# Designing an antibody Fv against a Sphingobacterium ASCH domain

This site on the ASCH domain-containing protein from Sphingobacterium mixes charged side chains, exposed backbone and hydrophobic surface. A binder has to cover the nonpolar parts while giving nearby polar groups partners to replace the water they lose.

Target sequence: MEHINFSKNWNNKLDCEAFTTLRMPNERYKTGQVFEITLNEESKGCATLVAIKYINLEDITEYIARLDTGCSAEDCKNLIRDIYPKADFTQQRLAYLLFVKSKDN

Starting Fv: VH: EVQLVQSGAEVKKPGSSVKVSCKASGYGLSDATISWVRQAPGQGLEWMGEIVAYNGILYYAQKFQGRVTITADESTSTAYMELSSLRSEDTAVYYCARGEDDPGKAEYWGQGTLVTVSS VL: NFMLTQPHSVSESPGKTVTISCTRSSGSITDGAVQWYQQRPGSAPTTVIYRNTERASGVPDRFSGSIDSSSNSASLTISGLKTEDEADYYCQSVDKETKTDVFGGGTKLTVL

Backbone model:
């Protein structure tokens, strides 16, 4: 089973039925795939990757940033620049992943 | 839980090469950056280079350019650092460290590998 | 590459507060996020602060990080010192021009 880890529960989003994350593109991200969700390597259950959108760093909006991280758009962009300090975001797009939690039944 | 387990200590002669391994347990390497940092006895931490595992991009410190080779094998969840043309001043503990590709920073270090270069 | 300069050693009594500085030699301290690492004798380093001010998971809130643009420096502050805080501490930042990481020289903290 694929796995995706979070170092922090930004905006408490992992407590919601659906949540997003911004990651570098990776071939393991396939729509329909079930992921084990972990927070600091502790399981938070499973979620299905239901959509992927490829966006430029500069196209991150207040809608994306506030829901994904709880930060303003500029703070979210700076967070991503700090995570990937060597990336050239004029040439590198991000994968905007949408997860929906598995039903309890 | 993620752990980085490095290969055992090595004793090497000057002019030879050493290849240190770093195996990730738990969740593998496909979403990580693996950095290599060394520490000579009684000295500070010195960054050597890194591999961005998801795209294979390599960055090296200028001091080690031409002597260090960093690789990763996703199928075995193992990263490698090879240092060639060894000198006595290369005697150090060599650490690997794993960075997450999530909003956060590297939180896991290997246990270290002592490489002793002596005649 | 720029240099990150730390005091070689600092000491303070249990229960008191210590601050370890990290001064960037060229360019702005704000050009790259600053991390702080703790290394106890015989052990691998562990992250205590990342992105200038964020505590790593499991790090007590008596550890804090800050940036001072006017002195071109970062600081690690440890309040309520405990004997287990005795360790070497390193700051680190990225040189975005050369795509390399730079460590400070390290600071030995002694808790007397």
């Amino acid at each position: 089973m694929e796995h995706i880890n979070f170092s922090k529960n930004w905006n408490n989003k992992l407590d919601c039925e659906a949540f997003t994350t911004l990651r570098m593109p990776n071939e393991r991200y396939k729509t329909g795939q079930v992921f084990e969700i972990t927070l600091n390597e502790e399981s938070k259950g499973c979620a299905t990757l239901v959509a992927i959108k490829y966006i430029n760093l500069e196209d991150i909006t207040e809608y994306i940033a506030r829901l994904d991280t709880g930060c303003s758009a500029e703070d979210c962009k700076n967070l991503i620049r700090d995570i990937y300090p060597k990336a050239d975001f004029t040439q590198q797009r991000l994968a905007y992943l949408l997860f929906v939690k598995s039903k309890d039944n | 839980e993620v752990q980085l387990v490095q290969s055992g200590a090595e004793v090497k002669k000057p002019g030879s090469s050493v290849k240190v391994s770093c195996k990730a347990s738990g969740y593998g390497l496909s979403d990580a950056t693996i950095s290599w940092v060394r520490q000579a006895p009684g000295q500070g931490l010195e960054w050597m280079g890194e591999i961005v595992a998801y795209n294979g991009i390599l960055y090296y410190a200028q001091k080690f350019q031409g002597r260090v080779t960093i690789t990763a094998d996703e199928s075995t969840s193992t990263a490698y650092m090879e240092l060639s043309s060894l000198r006595s001043e290369d005697t150090a503990v060599y650490y690997c460290a794993r960075g997450e590709d999530d909003p956060g920073k590297a939180e896991y270090w290997g246990q270290g590998t002592l490489v002793t270069v002596s005649s | 590459n720029f240099m990150l300069t730390q005091p070689h050693s600092v000491s303070e009594s249990p229960g008191k507060t210590v601050t370890i500085s990290c001064t960037r030699s060229s360019g702005s301290i704000t050009d790259g996020a600053v991390q702080w690492y703790q290394q106890r004798p015989g052990s691998a380093p562990t992250t205590v602060i990342y992105r200038n001010t964020e505590r790593a998971s499991g790090v007590p809130d008596r550890f804090s990080g800050s940036i001072d643009s006017s002195s071109n420096s970062a600081s690690l502050t440890i309040s309520g010192l405990k004997t287990e805080d005795e360790a070497d501490y390193y700051c680190q930042s990225v040189d975005k021009e050369t795509k390399t990481d730079v460590f400070g020289g390290g600071t030995k903290l002694t808790v007397l």

All structures and binding outcomes described here come from computation, not measurement. Numbering is sequential along each chain. Binder residues are marked VH or VL, and unmarked residues belong to the target.

In the starting model, CDR-H3 lies across Ser7, Trp10, Arg23, Leu79, Ile83 and Tyr84. VH Glu50 and VL Asp101 form salt bridges with Lys86, while CDR-L1 and CDR-L2 meet Asp82. Each trial modifies the baseline, the best design up to that point, and is compared with it.

## The Lys86 contacts and CDR-H3

Trial 1 combines VH Glu50Arg/Asp101Leu with VL Lys99Pro. In the baseline, VH Glu50 pairs with Lys86, VH Asp101 pairs with Arg23 and contacts Tyr84, and VL Lys99 hydrogen-bonds to the Lys86 backbone. Our calculations indicate that the mutations strongly disfavor complex formation, and they are dropped. The variant cannot be placed reliably on the target. Removing salt bridges and setting a positive charge beside Lys86 are plausible causes, though no mutation is isolated.

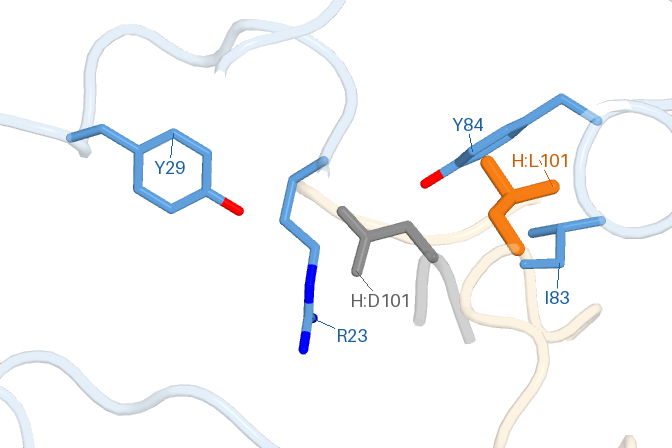
VH Asp101Leu, with the variant laid onto the earlier pose, shows the old side chain in gray, the new one in orange, and target Arg23, Tyr29, Ile83 and Tyr84 in blue. Here and below, any dashes link polar atoms that lie close in one sampled model; the discussion ignores those that don't recur across predictions.

Trial 2 is VH Pro103Tyr. The proline rests against Trp10, Leu79 and Ile83, and its backbone hydrogen-bonds to Ser7 and Trp10. The mutation likely makes the Fv a tighter binder, and it enters the baseline. The tyrosine lies among Trp10, Leu22, Asp68, Thr69, Leu79 and Ile80, hydrogen-bonding to Asp68 and the Leu22 backbone. It seems to suit a hydrophobic pocket that also holds polar groups: the ring fills the space, and the hydroxyl gives those groups a partner.

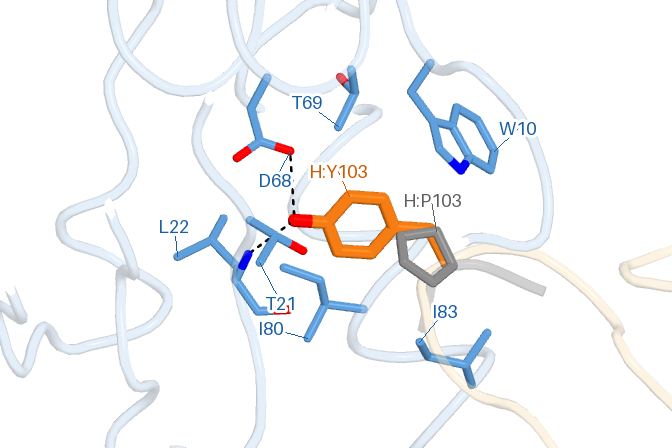
VH Pro103Tyr is shown with target Trp10, Leu22, Asp68, Thr69, Ile80 and Ile83.

Trial 3 is VH Glu50Tyr/Asp102Tyr. VH Glu50 pairs with Lys86, while VH Asp102 touches Phe6 and hydrogen-bonds to Ser7 and Trp10. Compared with the baseline, the pair is predicted to produce far looser binding and is discarded. No dependable bound structure emerges. Bulky rings probably cannot reproduce the polar contacts of these carboxylates, but either mutation could account for most of the loss.

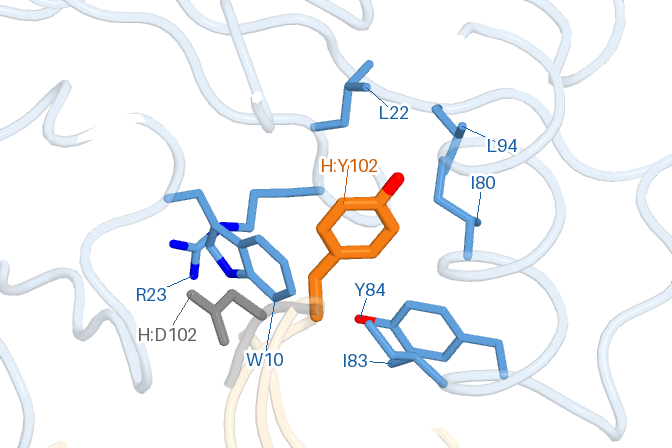
VH Asp102Tyr is shown with target Trp10, Leu22, Arg23, Ile80, Ile83 and Tyr84.

## The flanks of CDR-H3 and the surrounding loops

Trial 4 joins VH Gly104Asp to VL Ala33Leu/Thr98Val. The backbone of VH Gly104 hydrogen-bonds to Ser7, VL Ala33 sits against Asp82, and VL Thr98 has no lasting target contact. Our calculations indicate that the set disfavors complex formation, so the baseline stands. The leucine still meets Asp82, while neither the aspartate nor the valine engages the target. The lost Ser7 bond or the extra bulk beside Asp82 could contribute, and this trial cannot separate them.

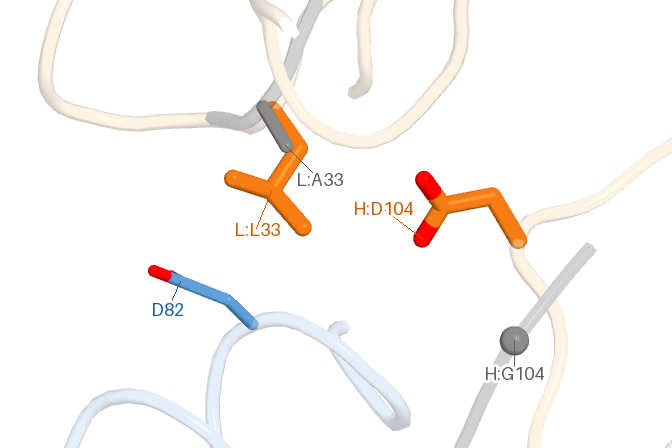
VH Gly104Asp and VL Ala33Leu are shown with target Asp82, with the old binder laid onto the new pose.

Trial 5 pairs VH Ala106Val with VL Thr53Asn, at positions that make no consistent contact with the target. Together they likely make the Fv a tighter binder, and both are carried forward. The valine reaches Ser7, while the asparagine stays out of contact. Nearby, VH Asp101 settles against Tyr84 and VH Asp102 gains a salt bridge to Arg23. The branched valine may steady CDR-H3, although the gain can be assigned only to the pair.

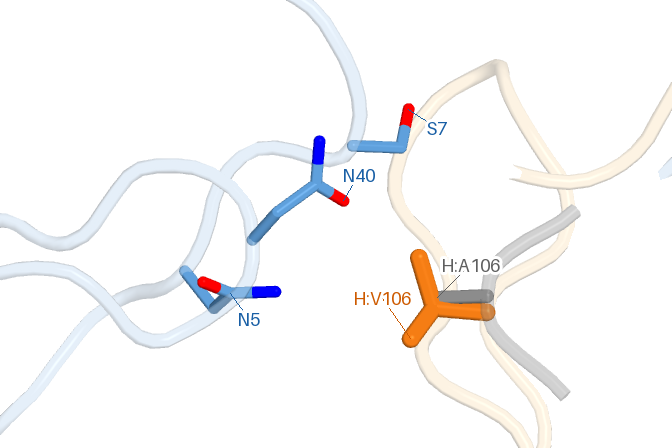
VH Ala106Val is shown with target Asn5, Ser7 and Asn40.

Trial 6 is VH Tyr27Gly/Glu50Arg. The tyrosine covers His3, Glu36 and Thr38, and the glutamate pairs with Lys86. These mutations produce much looser predicted binding than the baseline and are not kept. The bound arrangement is uncertain. Charge repulsion at Lys86 is a reasonable suspect, as is the loss of an aromatic surface from CDR-H1.

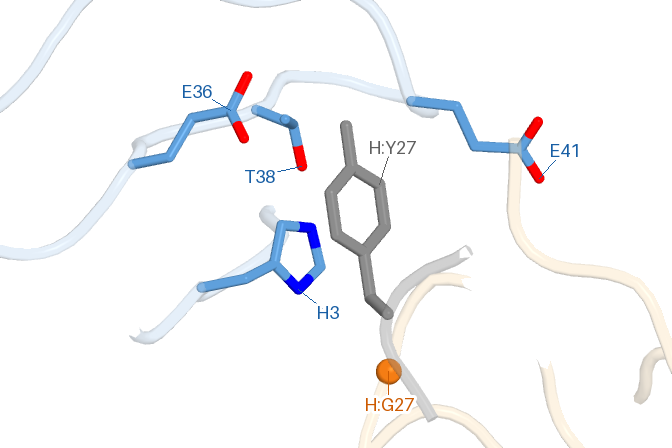
VH Tyr27Gly is shown with target His3, Glu36, Thr38 and Glu41, with the variant laid onto the earlier pose.

Trial 7 is VL Thr100Gln, at a residue that only grazes Lys86. Our calculations indicate that it is roughly neutral toward complex formation, and the baseline keeps threonine. Glutamine makes the same marginal contact, which suggests that neither polar side chain contributes much here.

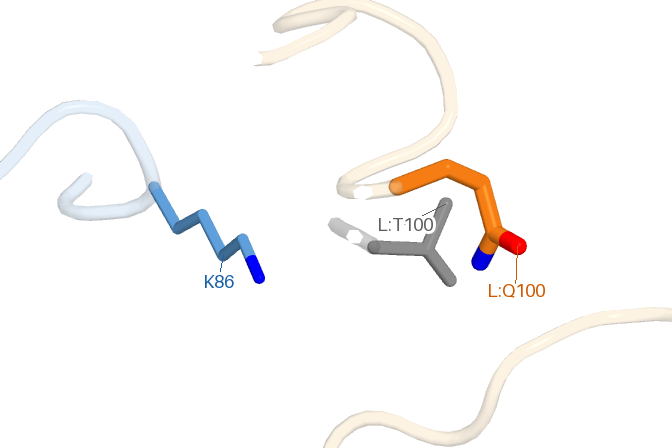
VL Thr100Gln is shown with target Lys86.

Trial 8 is VH Asn55Leu/Glu100Asp/Gly104Asp. VH Asn55 brushes Gln92, VH Glu100 lightly contacts Asn5, and VH Gly104 bonds to Ser7 through its backbone. The combination likely makes a tighter binder and becomes the baseline. VH Leu55 now lies against Met24, while VH Asp100 has no persistent contact. VH Asp104 keeps the Ser7 bond and adds a salt bridge to Lys8 and a hydrogen bond to Trp10.

Both the nonpolar contact with methionine and the new charge pair could help. However, the same VH Asp104 makes no stable contact in trial 4, so its role appears to depend on the rest of the design.

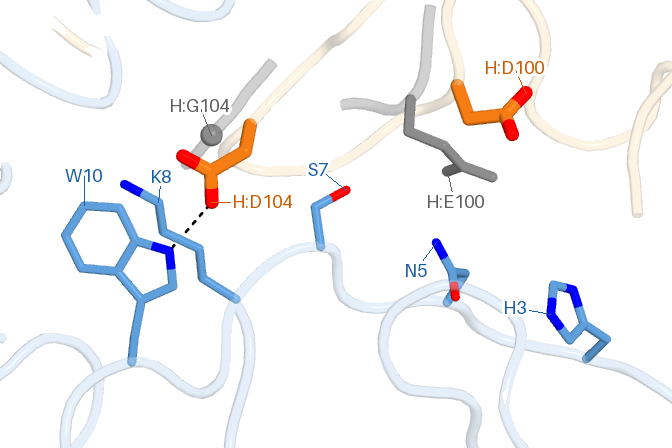
VH Glu100Asp/Gly104Asp is shown with target His3, Asn5, Ser7, Lys8 and Trp10.

## The Asp82 helix and the Met24 loop

Trial 9 is VL Ala33Leu alone, replacing the methyl group that meets Asp82. Compared with the baseline, it is predicted to produce looser binding, and alanine stays. Leucine touches Asp82 and finds no new partner. Across the interface, VH Asp101 trades its hydrogen bonds with Arg23 and Met24 for an Arg23 salt bridge and a bond to Tyr29. A larger nonpolar group may shield the Asp82 carboxylate from water or shift how the Fv sits.

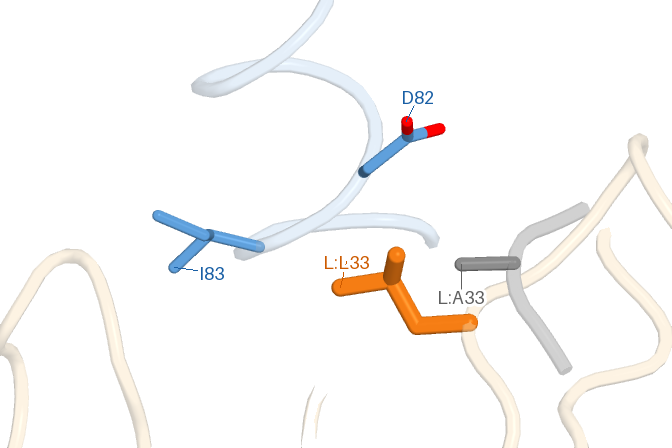
VL Ala33Leu is shown with target Asp82 and Ile83.

Trial 10 combines VH Tyr54Phe/Glu107Arg with VL Ala33Leu. VH Tyr54 lies against Met24 and Asn26, VH Glu107 has no regular target partner, and VL Ala33 meets Asp82. Our calculations indicate that the set strongly disfavors complex formation, and it is dropped. The mutated positions keep the same contacts, but VH Tyr103 loses its close fit against Asp68 and Leu79. A disturbed pocket may explain why the loss exceeds that from the leucine alone.

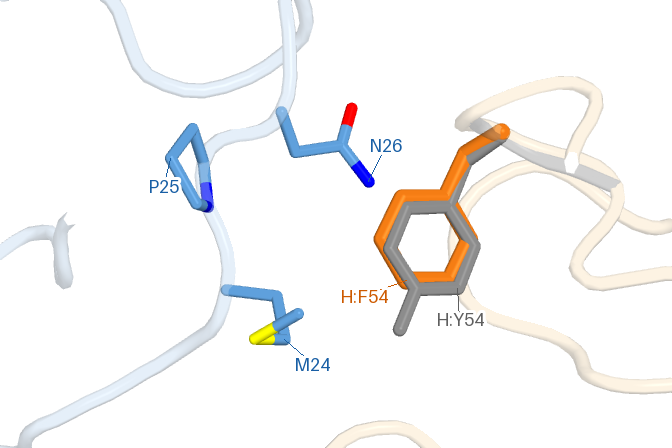
VH Tyr54Phe is shown with target Met24, Pro25 and Asn26.

Trial 11 isolates VH Tyr54Phe, removing the hydroxyl from the ring beside Met24 and Asn26. This likely makes the Fv a looser binder, so tyrosine is retained. Phenylalanine touches the same residues, while VH Asp104 loses its hydrogen bonds to Ser7 and Trp10. The hydroxyl appears to matter, but its local contacts do not show why.

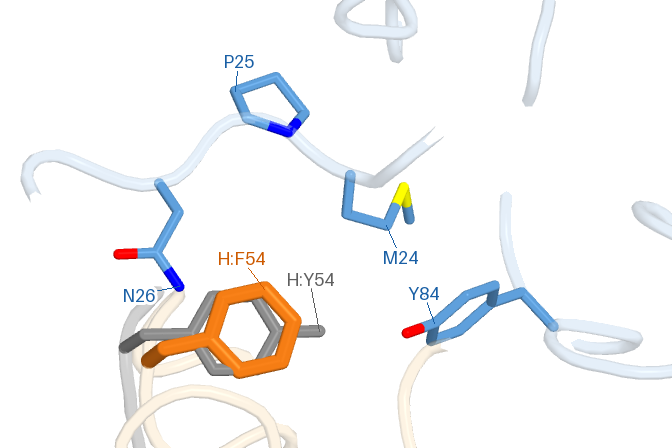
VH Tyr54Phe is shown with target Met24, Pro25, Asn26 and Tyr84.

Trial 12 pairs VH Tyr54Phe with VL Ala33Leu, changing the ring at Met24 and Asn26 and the methyl at Asp82. The pair produces far looser computed binding than the baseline and is set aside. Phenylalanine retains Asn26 but loses Met24, leucine stays on Asp82, and VH Asp101 gives up its hydrogen bonds with Arg23 and Met24. The penalties seen separately appear to accumulate.

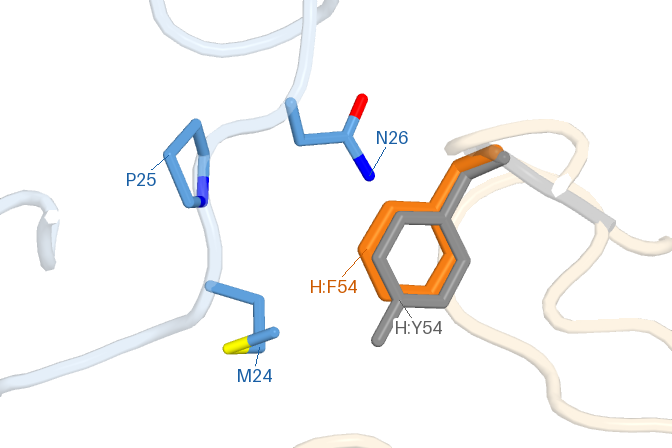
VH Tyr54Phe appears beside target Met24, Pro25 and Asn26.

Trial 13 joins VH Gly99Glu to VL Ala33Leu/Ala56Pro. Of the original residues, only VL Ala33 consistently touches the target, at Asp82. Our calculations indicate that the set is about neutral toward complex formation, and the baseline is unchanged. Leucine now reaches Ile83 as well as Asp82, while the glutamate and proline remain out of contact. This added hydrophobic contact, or an indirect effect of the other mutations, may offset the leucine's cost.

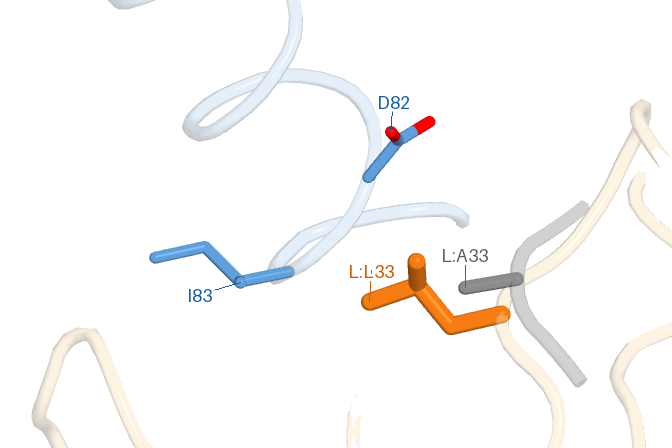
VL Ala33Leu appears beside target Asp82 and Ile83.

Trial 14 combines VH Ala53Val/Tyr54Phe with VL Ala33Leu. VH Ala53 has no stable target contact, VH Tyr54 meets Met24 and Asn26, and VL Ala33 meets Asp82. The mutations likely make the Fv a much looser binder and are not adopted. Valine finds no partner, and the other two keep their neighbors. The result resembles trial 12, so the phenylalanine and leucine could explain it, with no evident rescue by valine.

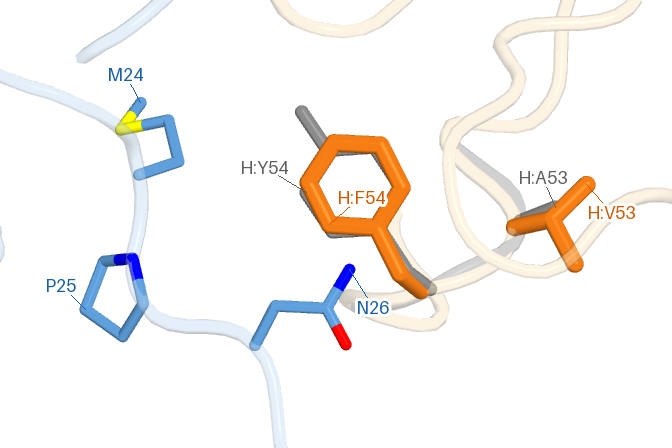
VH Ala53Val/Tyr54Phe is shown with target Met24, Pro25 and Asn26.

## CDR-H1 and the CDR3 loops

Trial 15 is VH Thr33Ile, at a residue with no sustained target contact. Compared with the baseline, it is predicted to produce far looser binding, and threonine stays. Isoleucine does not engage the target either, yet VH Tyr54 loses Asn26, and VH Asp101 loses its packing against Arg23 and its bond to the Met24 backbone. Direct contacts do not explain so large an effect, but the threonine may support the neighboring loops.

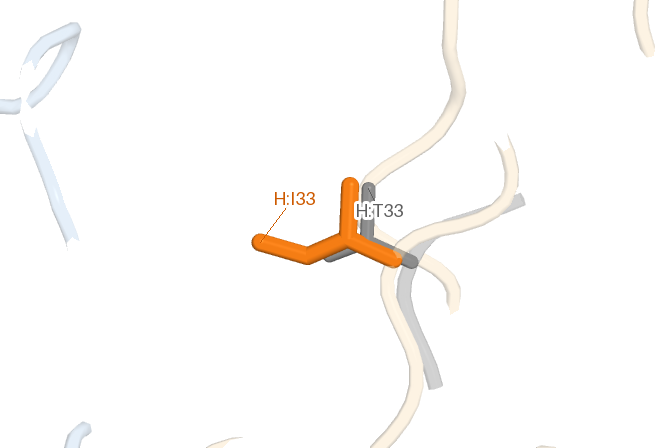
VH Thr33Ile is shown with no target residue close enough to be drawn.

Trial 16 joins VH Asp102Gln/Tyr103Lys to VL Lys99Ile. VH Asp102 touches Phe6 and hydrogen-bonds to Ser7, VH Tyr103 fills the pocket around Trp10, Leu22 and Asp68, and VL Lys99 bonds to the Lys86 backbone. Our calculations indicate that the set disfavors complex formation, and it is dropped. The glutamine makes only glancing contacts, the new lysine merely skims Ile83 and Lys86, and the isoleucine touches Lys86 without the hydrogen bond. Lysine might in principle pair with Asp68, but carrying a charge into these hydrophobic surroundings is probably costly. The individual effects remain unresolved.

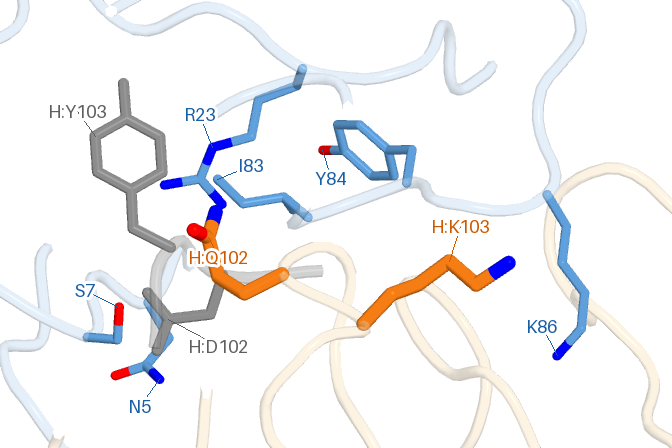
VH Asp102Gln/Tyr103Lys is shown with target Asn5, Ser7, Arg23, Ile83, Tyr84 and Lys86, with the old binder laid onto the new pose.

## The whole interface

The best design is the one from trial 8, carrying VH Asn55Leu/Glu100Asp/Pro103Tyr/Gly104Asp/Ala106Val and VL Thr53Asn. It is predicted to bind far better than the starting Fv, and its interface is modelled with confidence.

Final Fv: VH: EVQLVQSGAEVKKPGSSVKVSCKASGYGLSDATISWVRQAPGQGLEWMGEIVAYLGILYYAQKFQGRVTITADESTSTAYMELSSLRSEDTAVYYCARGDDDYDKVEYWGQGTLVTVSS VL: NFMLTQPHSVSESPGKTVTISCTRSSGSITDGAVQWYQQRPGSAPTTVIYRNNERASGVPDRFSGSIDSSSNSASLTISGLKTEDEADYYCQSVDKETKTDVFGGGTKLTVL

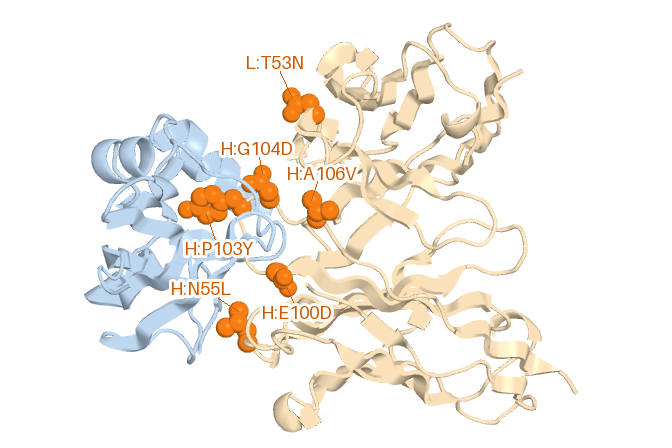
The final complex shows the target in pale blue and the binder in pale orange, with side chains that differ from the start as orange spheres.

The predictions favor an interface centered on CDR-H3. The clearest preference is for tyrosine at VH 103, the only improvement traced to a single mutation, with its ring among Trp10, Leu22, Leu79 and Ile83 and its hydroxyl bonded to Asp68 and the Leu22 backbone. Around it, the favored design uses short acidic side chains: VH Asp101 toward Arg23, Met24 and Tyr84, VH Asp102 toward Ser7, and VH Asp104 toward Lys8 and Trp10. The evidence for these, and for nonpolar VH Leu55 and VH Val106, comes from combined mutations.

Farther out, the predictions favor keeping acidic partners for Lys86, supplied by VH Glu50 and the untested VL Asp101. Every variant replacing VH Glu50 fares far worse, though each also carries other changes. They also favor tyrosine over phenylalanine at VH 54, threonine over isoleucine at VH 33, and a small alanine at VL 33, where leucine is at best neutral in combination. The changes they argue against are removing the acid beside Lys86, vacating the tyrosine pocket, and adding nonpolar bulk beside Asp82 or at VH 33, a position that matters even without directly contacting the target.